# Design review of a nanobody against a Moraxellaceae nuclease

The target was a nuclease from Moraxellaceae.

Target sequence: MALSEDDIQKQIIGWARHKKVNGKPLSELIHHSPNGGQRHIVTATRFKAMGTLAGFPDLFIFIAKGGFNGLFIELKKPKGRVSDIQKQRIDALNEQGYKAVVCYGFDESIKAITDYLELWP

Starting nanobody: QVQLVESGGGLVQAGGSLRLSCAASRSILSLFSMGWYRQAPGKQRELVADIYNSGLIEYADSVKGRFTIARDNAKNTAYLQMNSLKPEDTAVYYCNARELKDLDKDLWGQGTQVTVSS

Here is the predicted structure of the unmutated complex.
């Protein structure tokens, strides 16, 4: 079976459990934005009515670093494609003082997170 | 369920070397990662080294340049070569793995004691 984006995300969260930031697990500082219910019309309509934004990045590392207010990651499989709405969200987040990036696979994602965490406070 | 068995711990003088082995009960090609963690008395368990199925390797800063992690797919074994050992390296060393098919769980060995005398 090829790895899904969910599987790659689980790899990242598993990795984060064993990393420490100021003595706390990094996994306690990463939030996942659930995208559920997209195939069921009632669930998708409810999520939209509640303010869920299509194309919002999968992961938010809520640690301020290097003048950024946090890191957002749009996670893709190695051959995944970034949709226009995903690009629009990424651009908007970067405009608002967050760092927002696309990462393809586990290796690229943990590099992006590690580089971000080494920025100045 | 994959089982992990550590070996190679012991007592060594500072400046010496040890090689730890972690044998897996199944093919390590089914694993996302294998690695080594250590815990000294009164301290939290900390990463020493991880190797991922991609070949990416991570080391703790405290061991870079002295320790080397490797795997042997044919023997289903990961190794930790520990050179230039210091008393601060004294700890119980645990093998860790995460399976590709069950990424929510960490698998742990029973641990092997490494003691570095001054």

All structures and outcomes here were computed predictions, not measurements.

## R98Q and D104Q

The first mutant changed R to Q at position 98 and D to Q at position 104, both in CDR3. R98 had only grazed target G14, and D104 had brushed target K10 and R17.

The model expected binding to rise, and this mutant became the parent. Q98 hydrogen-bonded to the backbone of target G14 and lay against H18, while the Q104 backbone bonded to target R17. Binder Y37 and D50 gained hydrogen bonds to H18, and Y52 reached target W15, although L56 lost target D107 and L103 lost target D7. A neutral amide probably suited the neighbourhood of R17 and H18 better than arginine, but neither replacement was tested alone.

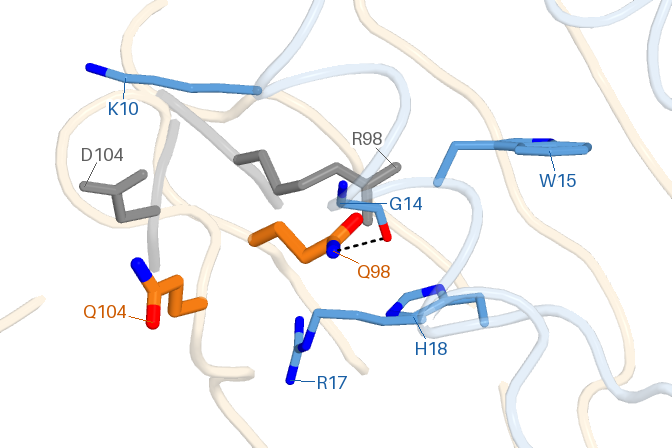
R98Q and D104Q near target G14, R17 and H18, with old side chains gray, new ones orange and target residues blue. Here and below, any dashes link polar atoms that lie close in one sampled model; a bond that most other predictions lack is treated as absent in the text.

## D50T, L56Y and L103M

This mutant changed D to T at position 50 and L to Y at position 56 in CDR2, and L to M at position 103 in CDR3. D50 had hydrogen-bonded to target H18, L56 had rested on target F106, and L103 had covered target K10 and Q11 while its backbone bonded to R17.

Predicted affinity diminished, and the parent stayed. T50 had no steady partner, Y56 lay on target D107 and I110, and M103 kept leucine's contacts. The cost could not be assigned to one replacement.

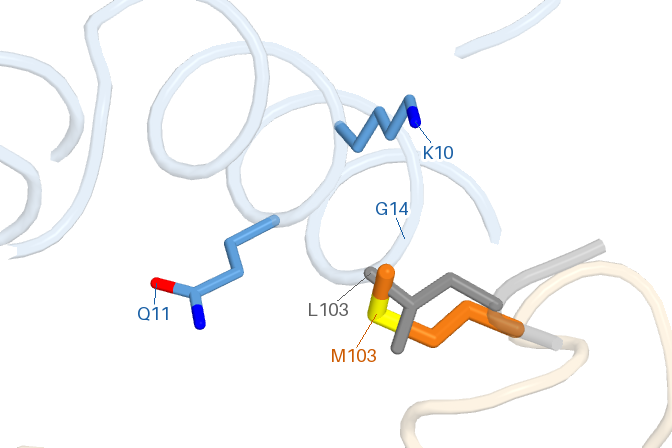
L103M beside target K10, Q11 and G14.

## N96Y and L103M

In CDR3, N to Y at position 96 accompanied L to M at position 103. N96 had skimmed target H18, and L103 had met target K10, Q11 and R17.

Modelled with the target, the mutant seemed a far weaker binder. It could not be placed reliably, leaving no contacts to explain the loss.

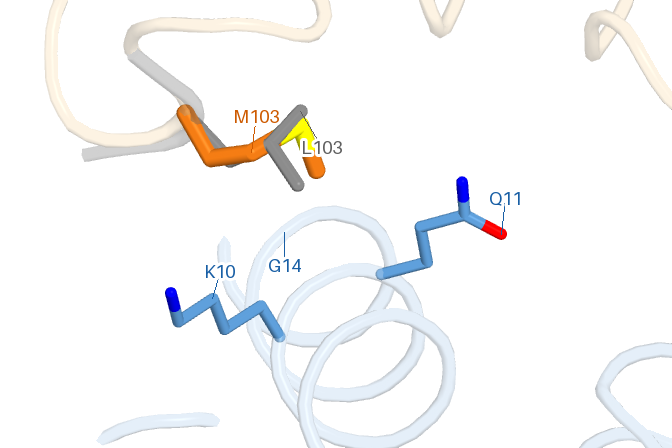
L103M laid onto the parent's pose, near target K10, Q11 and G14.

## D50T and L103M

D to T at position 50 was paired with L to M at position 103. D50 had bonded to target H18, and L103 had contacted target K10, Q11 and R17.

The model expected binding to fall sharply. M103 kept those partners, but T50 made no stable contact and binder Q98 no longer leaned on H18, suggesting a looser hold on that histidine. The same pair had fared less badly with Y56, so that tyrosine apparently softened the loss.

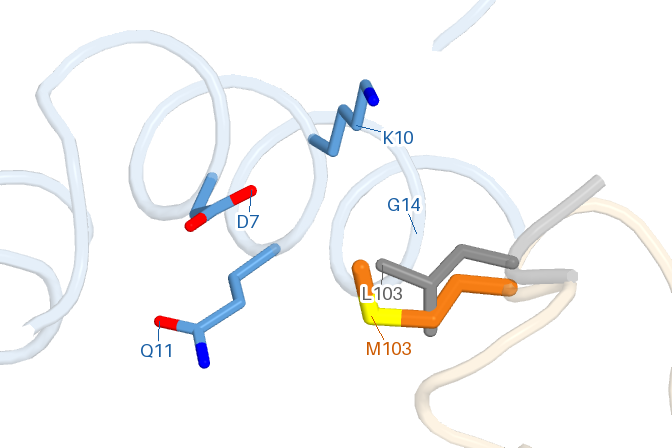
L103M with target D7, K10, Q11 and G14.

## I57K, N96Y and L103M

I to K at position 57, in CDR2, joined N to Y at position 96 and L to M at position 103. I57 had made no lasting target contact, N96 had grazed target H18, and L103 had touched target K10, Q11 and R17.

Computed affinity dropped below the parent's. Y96 settled against H18, M103 kept its partners and K57 found none. Binder D50 exchanged its H18 bond for a salt bridge to target K19, Q98 lost its H18 packing, and Y52 gained a hydrogen bond to target W15. The loss was milder than without K57, so lysine may have helped indirectly.

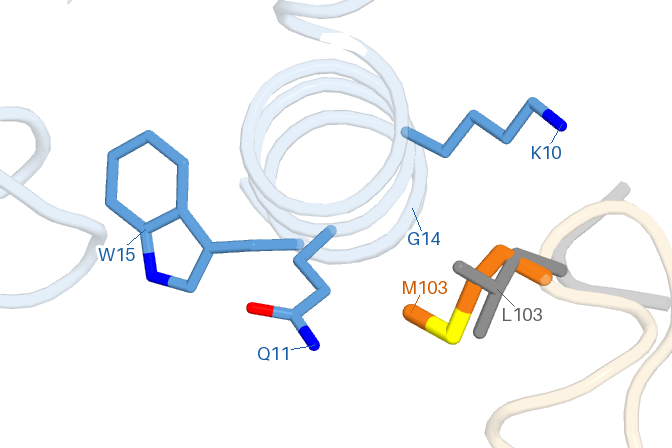
L103M near target K10, Q11, G14 and W15.

## Y52F and L103F

The replacements were Y to F at position 52, in CDR2, and L to F at position 103. Y52 had nestled against target W15 and F106, and L103 against target K10 and Q11.

This mutant appeared to bind far more weakly in the model, which gave no dependable pose. Losing the hydroxyl at 52 or forcing a rigid ring into 103 could have been responsible.

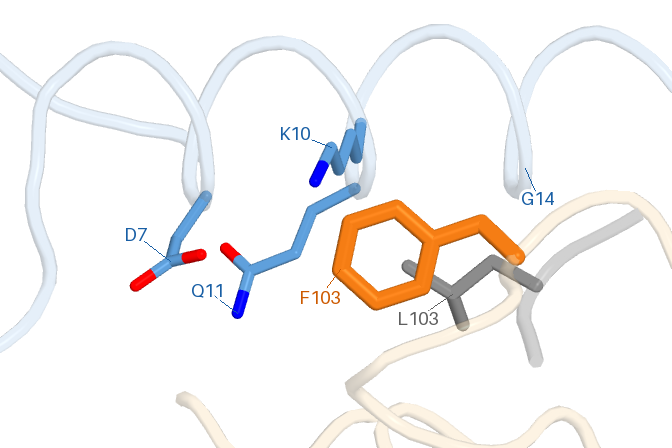
L103F beside target D7, K10, Q11 and G14.

## L100F and D106E

CDR3 received L to F at position 100 and D to E at position 106. L100 had just reached target Q11, whereas D106 had formed a salt bridge with target R17 and a hydrogen bond with H18.

Binding was expected to fall steeply, and the arrangement of the complex was uncertain. Glutamate kept the charge, but its extra length may have misaligned both interactions. The ring at 100 could also have crowded the interface.

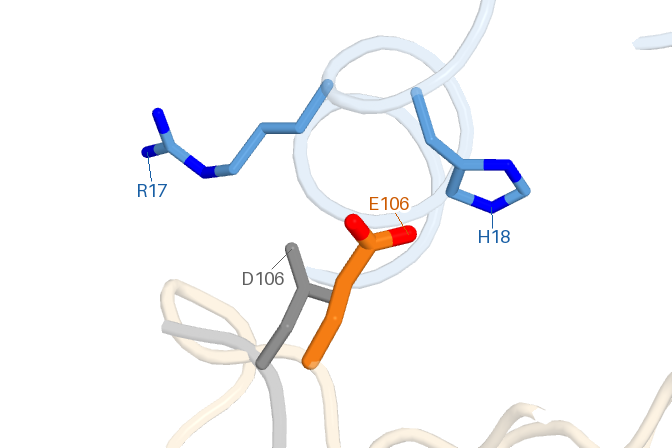
D106E with target R17 and H18.

## N96D and L103Y

This mutant combined N to D at position 96 with L to Y at position 103. N96 had sat at the edge of target H18, and L103 had engaged target K10, Q11 and R17.

Predicted affinity was greatly diminished, and no trustworthy pose emerged. As with phenylalanine, a ring at 103 may have fitted poorly against the target helix, though the new charge at 96 was another possible cause.

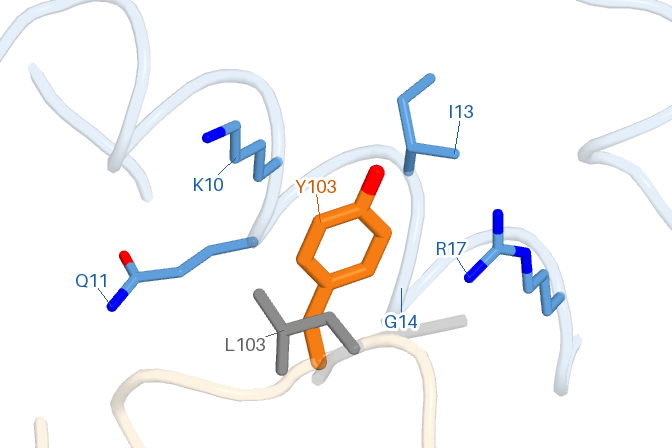
L103Y among target K10, Q11, I13, G14 and R17.

## F32W and L56F

F to W at position 32, in CDR1, came with L to F at position 56. Both old residues had rested on target F106, and F32 also on Q11.

The modelled mutant seemed a much weaker binder. Yet W32 kept both partners, F56 touched target F106, D107 and I110, and binder Q98 gained a hydrogen bond to target H18. These contacts did not explain the result.

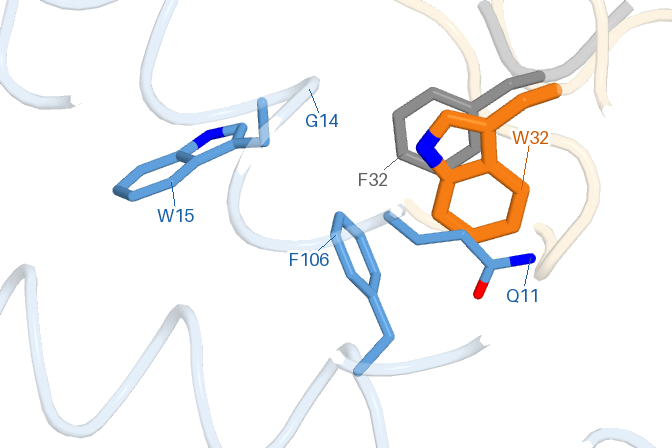
F32W near target Q11, G14, W15 and F106.

## Q98L and D106N

Q to L at position 98 was combined with D to N at position 106. Q98 had bonded to the target's G14 backbone and lain against H18, while D106 had held target R17 and H18.

The model expected a large fall in binding and could not position the nanobody with confidence. Leucine's side chain cannot hydrogen-bond and asparagine cannot form a salt bridge, so either could have removed a polar anchor.

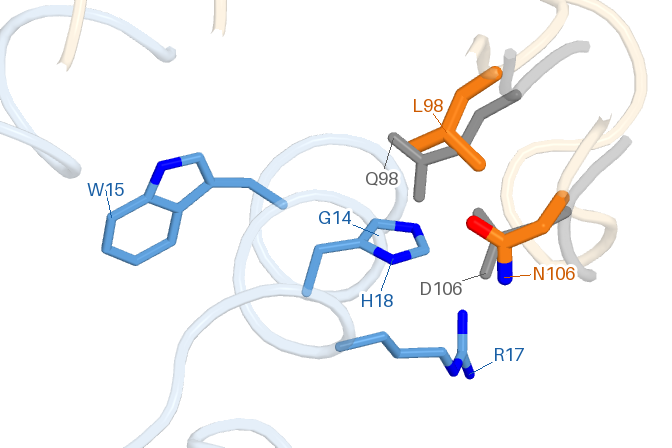
Q98L and D106N beside target G14, W15, R17 and H18.

## Y52L and S54T

CDR2 received Y to L at position 52 and S to T at position 54. Y52 had pressed against target W15 and F106, and S54 had hydrogen-bonded to target D107.

Computed affinity fell far below the parent's, without a reliable pose. Leucine may have been a poor substitute for a flat ring among aromatic neighbours, or threonine's methyl group may have turned the hydroxyl away from D107.

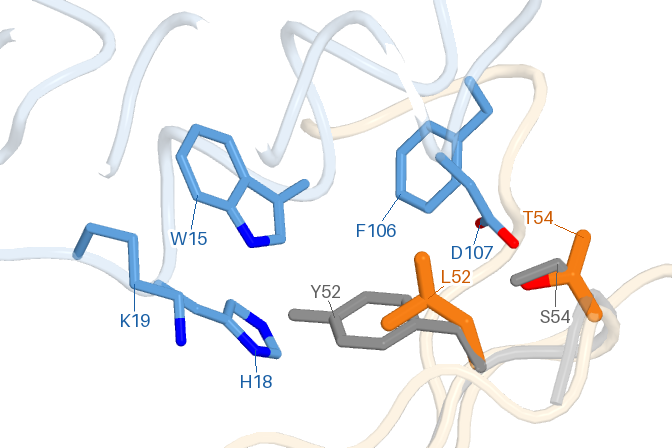
Y52L and S54T laid onto the parent's pose, near target W15, F106 and D107.

## N53L and Q98H

This mutant carried N to L at position 53, in CDR2, and Q to H at position 98. N53 had brushed target Q11, and Q98 had engaged target G14 and H18.

In the model it looked a far weaker binder, with no settled placement. Histidine can hydrogen-bond, but perhaps lacked glutamine's flexible reach toward the G14 backbone. The effect of L53 could not be separated out.

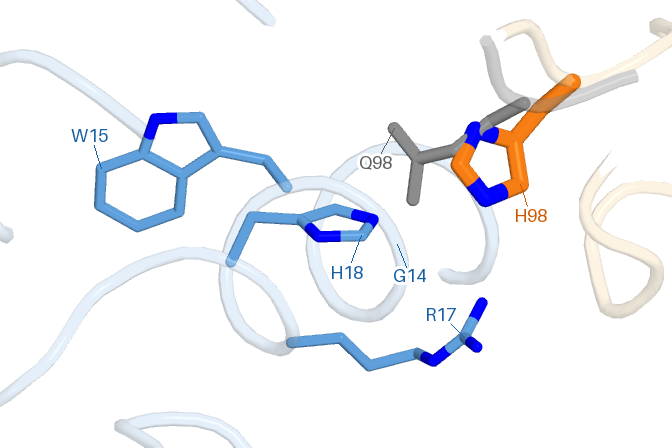
Q98H with target G14, W15, R17 and H18.

## S33G, E58D and Q98I

The replacements were S to G at position 33 in CDR1, E to D at position 58 in CDR2, and Q to I at position 98. S33 had grazed target H18, and Q98 had met target G14 and H18. E58 had lain against target W15, hydrogen-bonded to it and formed a salt bridge with K19.

Binding was expected to drop heavily, and no credible pose was found. Aspartate may have fallen short of W15 and K19, while isoleucine lacked the amide that had bonded to G14.

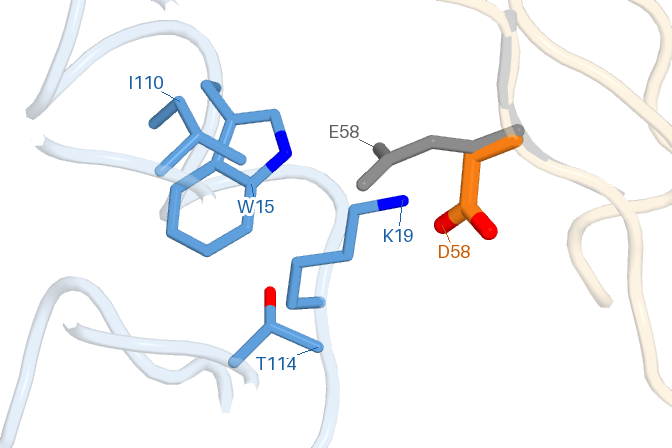
E58D laid onto the parent's pose, near target W15, K19, I110 and T114.

## F32L, E58D and Q98I

Here F to L at position 32 accompanied E to D at position 58 and Q to I at position 98. On the target, F32 had touched Q11 and F106, E58 had held W15 and K19, and Q98 had met G14 and H18.

Predicted affinity was again much diminished, and the pose uncertain. The shared D58 and I98 were plausible causes of both losses, although neither was isolated.

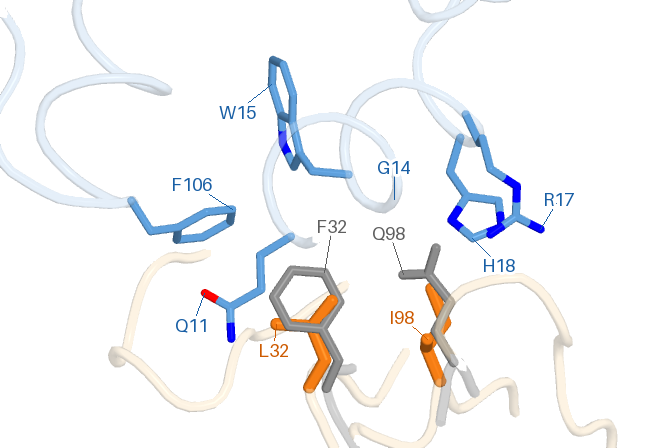
Q98I and F32L near target Q11, G14, H18 and F106.

## S33Y and L56F

S to Y at position 33 was paired with L to F at position 56. S33 had lightly touched target H18, and L56 had leaned on target F106.

The modelled mutant seemed to bind far more weakly and had no dependable placement. Tyrosine may have been too large for the space near H18, but both mutants containing F56 fared badly, so it too was suspect.

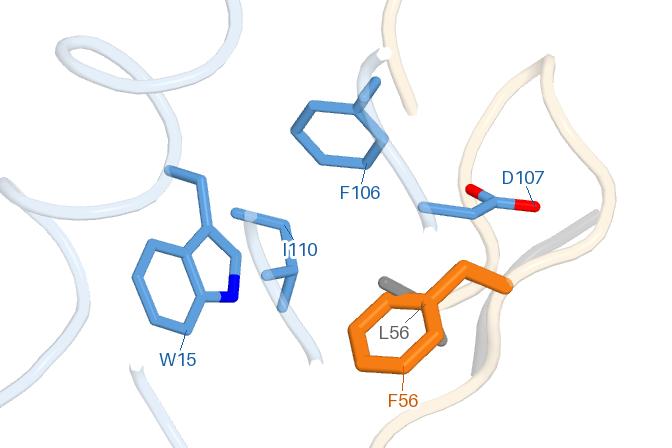
L56F beside target W15, F106, D107 and I110.

## D50T, I57K and N96Y

This mutant combined D to T at position 50, I to K at position 57 and N to Y at position 96. D50 had hydrogen-bonded to target H18, N96 had skimmed it, and I57 had lacked a steady partner.

The model expected binding to rise, and all three replacements were kept. Y96 lay against H18 and binder L56 regained target D107, while T50 and K57 made no stable target contact. Ring packing on the histidine may have outweighed the lost hydrogen bond. Each replacement had previously appeared only in losing mutants containing M103, which suggested that methionine had been a liability despite its unchanged contacts.

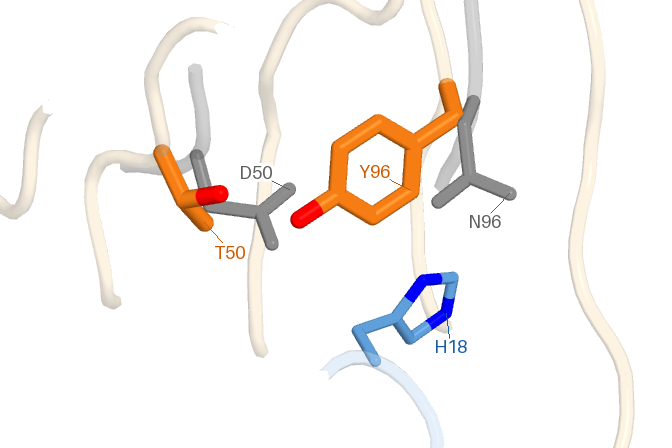
N96Y and D50T around target H18.

## The design with D50T, I57K, N96Y, R98Q and D104Q

That last mutant was the best overall, with a confidently modelled interface and predicted binding far better than the starting nanobody's.

Final sequence: QVQLVESGGGLVQAGGSLRLSCAASRSILSLFSMGWYRQAPGKQRELVATIYNSGLKEYADSVKGRFTIARDNAKNTAYLQMNSLKPEDTAVYYCYAQELKDLQKDLWGQGTQVTVSS

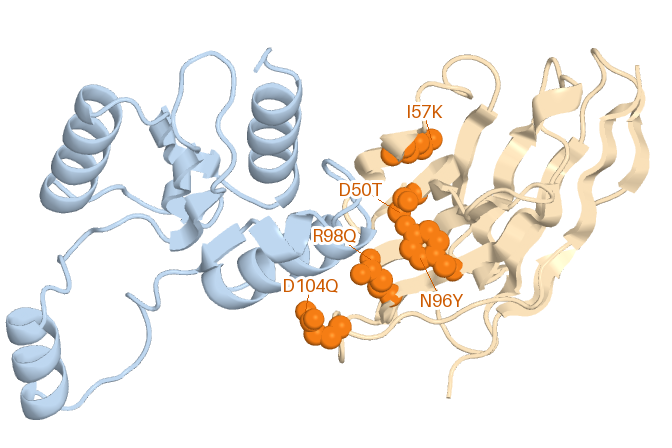
The whole final complex, with the target pale blue, the binder pale orange and side chains that differ from the start as orange spheres.

## What the predictions favored

Around target G14, R17 and H18, the predictions favored aromatic packing with well-placed polar groups. Binder Y96 and framework Y37 lay against H18, glutamine at 98 reached the G14 backbone, and aspartate at 106 held both R17 and H18. The backbones of binder L103 and Q104 also bonded to R17, with the leucine side chain covering target K10 and Q11.

Around target W15 and F106, they favored the binder's existing rings, F32 and Y52. Nearby, a small hydroxyl at binder position 54 bonded to target D107, leucine at 56 covered D107 and I110, and the long acidic side chain at 58 spanned W15 and K19.

The predictions argued against methionine or aromatics at binder position 103, leucine, isoleucine or histidine at 98, and phenylalanine at 56. Even conservative replacements at 32, 52, 54, 58 and 106 appeared only in mutants predicted to be much weaker. Every mutant carried several replacements, so these warnings applied to combinations: T50, K57 and Y96 each appeared in losing mutants before improving the prediction together.